Side chain by side chain: a minibinder for endoribonuclease YbeY

Our target is endoribonuclease YbeY from the Terrabacteria group, with this sequence: MNHYDIINEYDKNLNYSYLPKIIDKCLEMEHIKNAILTIIFIDDEKMHELNKTYRGIDRTTDVLSFAYEDNENIDIGIRMLGEIFVSIPKMKGQAIEYGHSETRELSFLVVHGILHLLGYDHTLGKKEEEEMFRRQELVLNEFEETKRTQKNEL

We start from this 79-residue minibinder: SEALEREVVFIGLKTYVKALEENMKDMSPDDGEQWANFLIGFAQELVKAAETEEELRKKAEEVLDKARRLRDEIRRMAQ

The site spans the target's strands and their neighbouring helix and loops. The binder's first helix runs from target K46 and Y54 across strand residues F85, I40, T38, I36, D5 and H3. Its second helix meets target I36 and the loop residues I76, I78 and M80. All the structures and binding outcomes here are computed, and none is measured.

We begin with Y16L, which is predicted to diminish binding. The binder's Y16, in the first helix, rests against target I36, Y68 and M80. Leucine is hydrophobic too, but may fill that space less well in this design. The variant has no reliable pose to check, and we keep tyrosine.

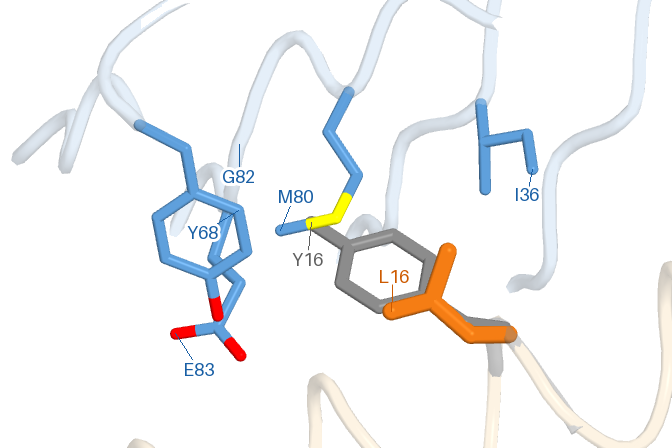
Y16L is shown with the old side chain in gray, the new one in orange, and target residues including I36, Y68 and M80 in blue. Each close-up shows one of several predicted models, with close polar atoms joined by dashes; the discussion ignores those that don't recur across predictions.

Next, V8W is predicted to diminish binding sharply. This first-helix valine nestles among target Y54, F66 and F85. The variant cannot be placed with confidence, but tryptophan is probably too large to fit among those rings.

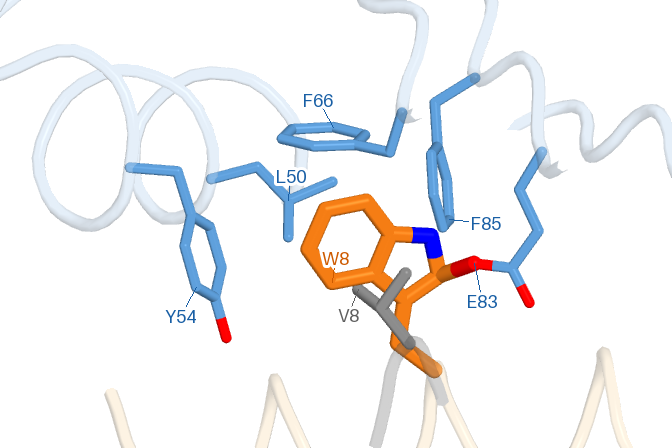
V8W is shown with target Y54, F66 and F85.

With S1V, the prediction is diminished binding. The serine sits at the binder's N-terminus with no stable target contact, and the variant's pose is uncertain, so the contacts do not explain this result.

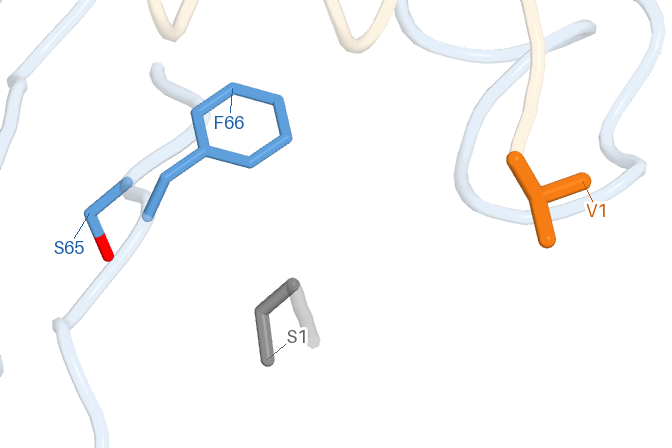
S1V, overlaid on the earlier design's pose, appears with target S65 and F66.

T15K, midway along the first helix, is predicted to diminish binding greatly. Threonine lies against target D5 and hydrogen-bonds to target T38. Lysine might seem a natural partner for that aspartate, yet no dependable pose emerges. A short polar group likely fits this close to the strands better than a long charged one.

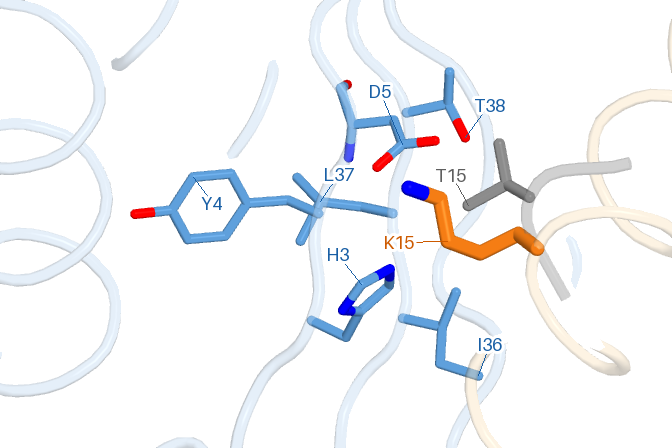
T15K is drawn with target D5, I36 and T38.

A turn further on, A19S is predicted to diminish binding by a wide margin. Alanine's methyl group touches target H3 and I36. Serine's placement is unresolved, but burying a hydroxyl without a good partner could be costly.

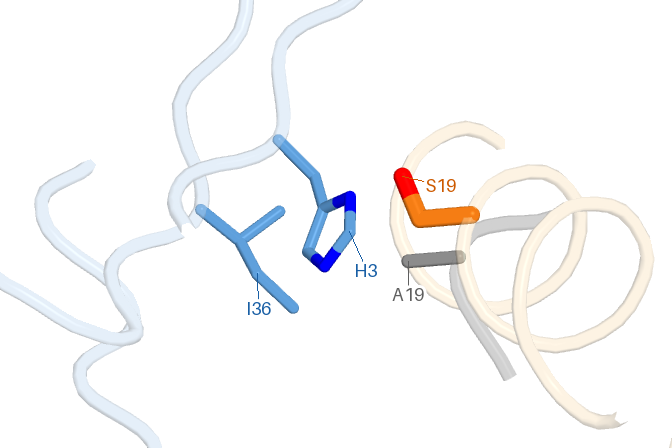
A19S appears beside target H3 and I36.

Now take E7P, which is predicted to diminish binding severely. The glutamate forms a salt bridge with target K46. Proline removes both the charge and a backbone hydrogen-bond donor, and may distort the first helix. Without a trustworthy pose, we cannot separate these effects.

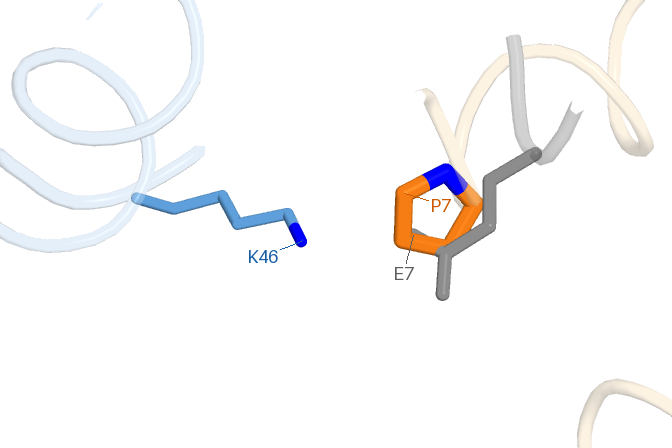
E7P is shown with target K46.

E5Y is predicted to leave binding about the same. Both glutamate and tyrosine lean on target Y54 and make a backbone hydrogen bond to it, which suggests that the negative charge is dispensable here. The starting sequence remains the best design so far.

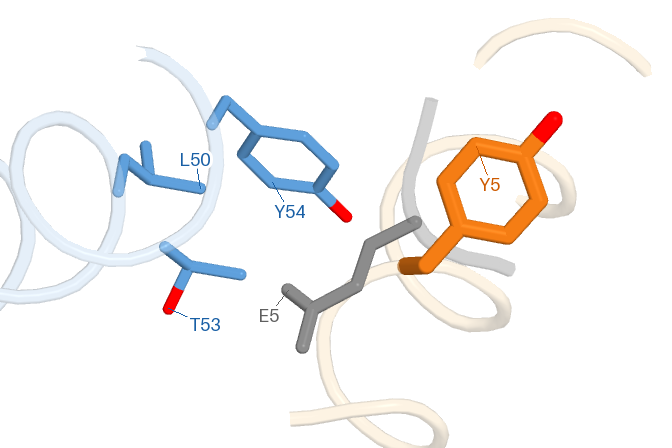
E5Y is drawn with target L50, T53 and Y54.

For E22N, predicted binding hardly changes. Glutamate, late in the first helix, hydrogen-bonds to target H3, while the shorter asparagine only grazes it. That bond apparently contributes little, and we keep E22.

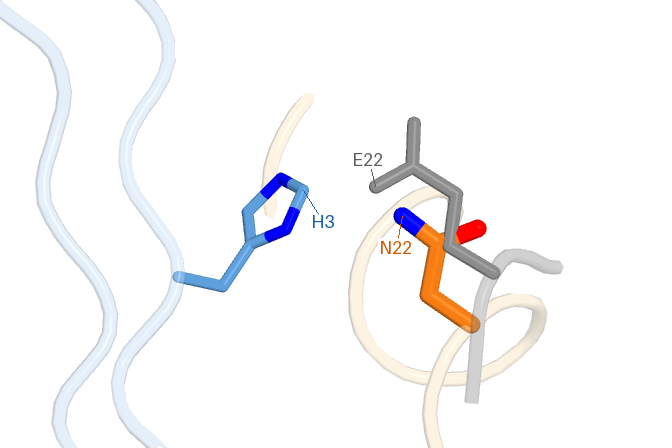
E22N appears beside target H3.

K18S is predicted to boost binding. The lysine's salt bridge with target D5 gives way to a serine that merely brushes target H3 and D5. Meanwhile, binder T15 gains a hydrogen bond to D5, and binder L4 loses contact with target Y54. Perhaps removing the lysine frees the aspartate to pair with threonine; exposed salt bridges often earn little in water. This becomes the best design so far.

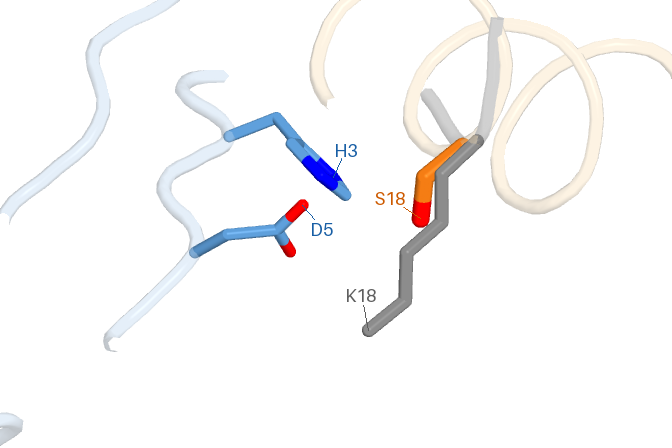
K18S is shown with target H3 and D5.

On that background, Y16E is predicted to diminish binding heavily. The tyrosine here lies against target I36 and M80. There is no reliable pose for the variant, but a carboxylate is presumably a poor match for those hydrophobic neighbours.

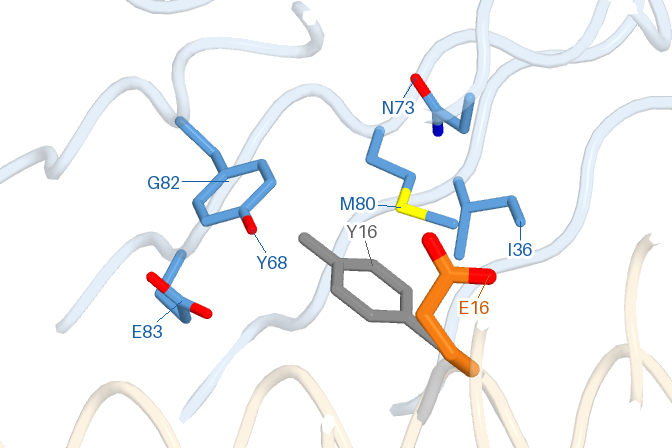
Y16E, overlaid on the earlier design's pose, appears with target I36, Y68 and M80.

The substitution A19T is predicted to diminish binding strongly. Alanine still sits against target H3 and I36, and threonine leaves the pose uncertain. Together with the serine result, this suggests a tight spot that tolerates added size or polarity poorly.

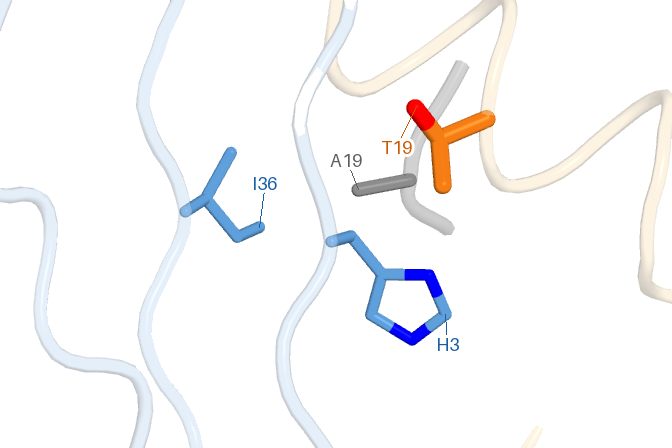
A19T is drawn with target H3 and I36.

In the second helix, F38M is predicted to diminish binding. Phenylalanine reaches target E72, N73 and M80, whereas methionine retains only M80. A broad, rigid ring seems to cover this surface better than a flexible chain, so F38 stays.

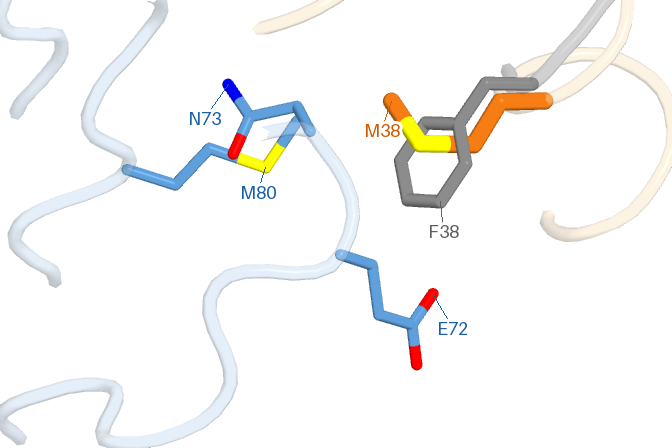
F38M is shown with target E72, N73 and M80.

Back in the first helix, N23W is predicted to boost binding greatly. Asparagine only skims target M1 and H3, while tryptophan spreads over target M1, N2, H3, N34, I36 and I78. Its large ring plausibly buries a patch that was left uncovered. Elsewhere, binder L4 meets target K46, binder E7 approaches the like-charged target E9, and binder E5 loses its backbone hydrogen bond to target Y54. We carry N23W forward with K18S.

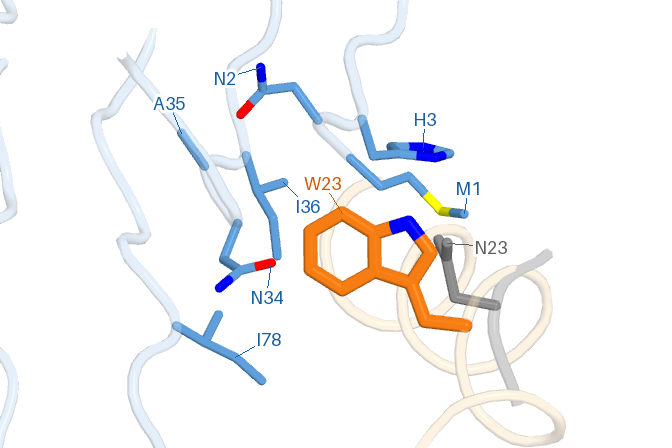
N23W appears among target M1, N2, H3, N34, I36 and I78.

With F42K, in the second helix, the prediction is a boost in binding. Phenylalanine has no consistent target contact, and lysine only just reaches target Y68, so the effect may be indirect. Binder Y16 gains a hydrogen bond to the backbone of target G82, and binder F38 settles against Y68. Binder L4 lets go of target K46, and binder G12 loses a backbone hydrogen bond to target E83. F42K joins the best design so far.

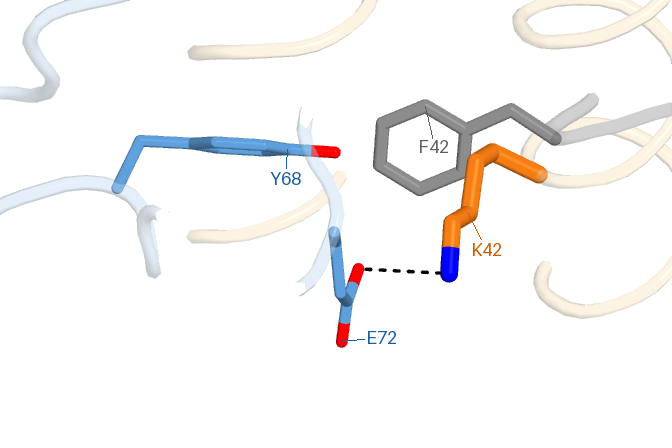
F42K is drawn with target Y68 and E72.

E5D is predicted to diminish binding. Glutamate now rests on target T53 and Y54. Aspartate keeps the Y54 contact and adds a hydrogen bond there, but loses T53, and binder S1 loses its backbone hydrogen bond to T53 as well. Since tyrosine was tolerated earlier, reach may matter more than charge. We keep E5.

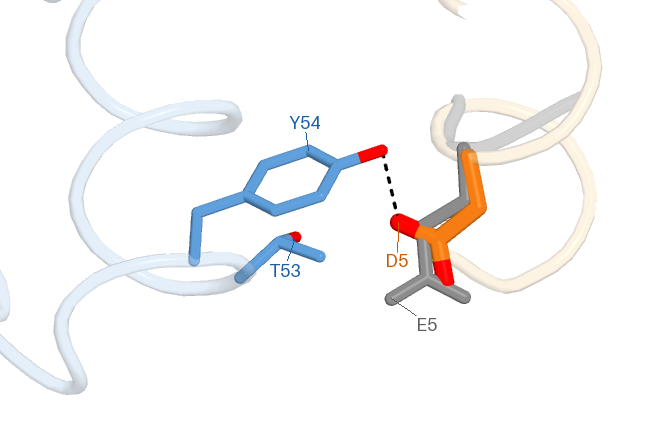
E5D is shown with target T53 and Y54.

Adding a methyl group with G12A is predicted to diminish binding. This first-helix glycine lightly touches target T38 and E83. Alanine presses on target Y68 and E83 and makes a backbone hydrogen bond to E83. But binder Y16 and F38 both lose Y68, and Y16 loses its bond to target G82. The methyl appears to displace more useful contacts than it makes, and glycine stays.

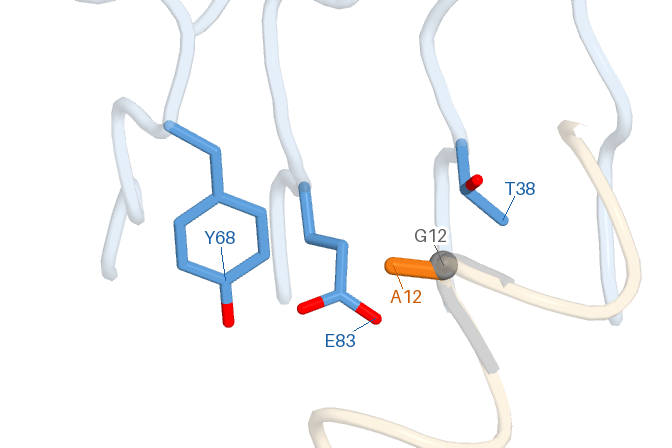
G12A appears with target T38, Y68 and E83.

Reversing a charge with E7K is predicted to diminish binding. Glutamate pairs with target K46 while sitting near the like charge of target E9. Lysine swaps these relationships, and binder Y16 gains a hydrogen bond to target E83. Either charge meets both attraction and repulsion, but the K46 pairing seems the more valuable, so we retain E7.

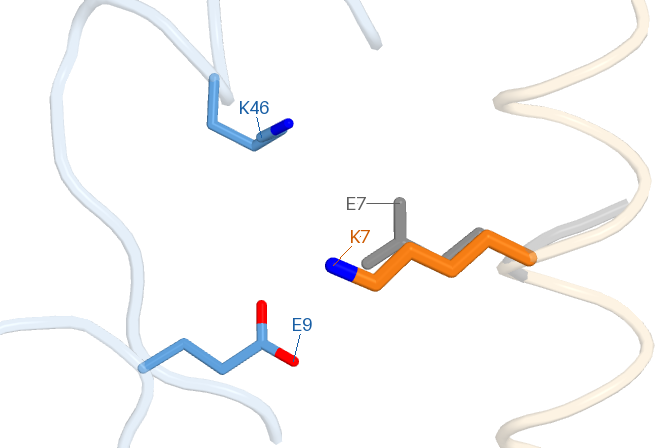
E7K is drawn with target E9 and K46.

We return to Y16L, now on the best design so far, and it is predicted to leave binding essentially unchanged. Leucine keeps the contacts with target I36, Y68 and M80, without the bond to target G82. Binder S1 gains a hydrogen bond to target E49, while binder I11 and F38 lose target T38 and Y68, respectively. The same substitution hurt the starting design, so contacts added since may cushion the change. Tyrosine stays.

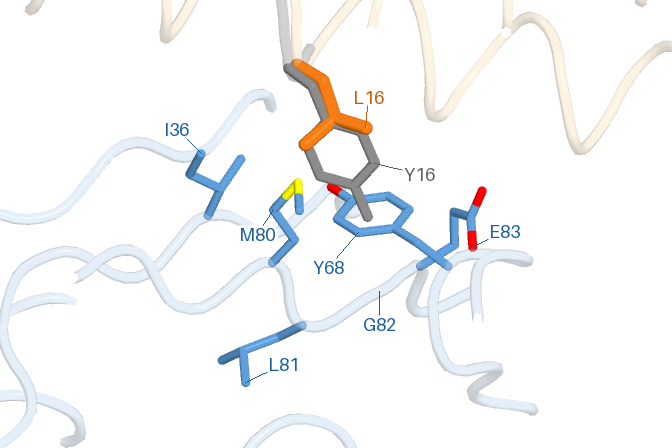
Y16L is shown with target I36, Y68, M80 and G82.

The best design overall carries K18S, N23W and F42K. It has a confidently modelled interface and is predicted to bind far better than the start. Its sequence is: SEALEREVVFIGLKTYVSALEEWMKDMSPDDGEQWANFLIGKAQELVKAAETEEELRKKAEEVLDKARRLRDEIRRMAQ

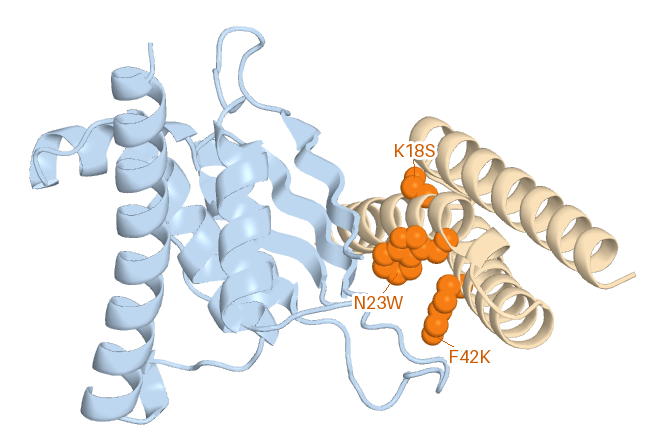
The whole final complex shows the target in pale blue and the binder in pale orange, with side chains that differ from the start as orange spheres.

So what does this target want? The predictions favor a helix that lies close to the target's strands, with compact residues along the binder's contact face: valine at 8, glycine at 12, alanine at 19, and threonine at 15 to hydrogen-bond with target D5 and T38. They favor large side chains where there is surface to cover, above all tryptophan at binder position 23, and phenylalanine over methionine at 38. Binder position 16 calls for hydrophobic bulk, with leucine matching tyrosine only in the improved design. Binder L4, I11, D31 and W35 also line the interface but are untested.

Around the binder's edges, the predictions favor a side chain with reach at 5, glutamate at 7, serine over lysine at 18 and lysine over phenylalanine at 42, while 22 accepts glutamate or asparagine. They argue against valine at 1, proline or lysine at 7, extra bulk at 8 or 12, a long positive side chain at 15, a negative charge at 16 and a hydroxyl at 19.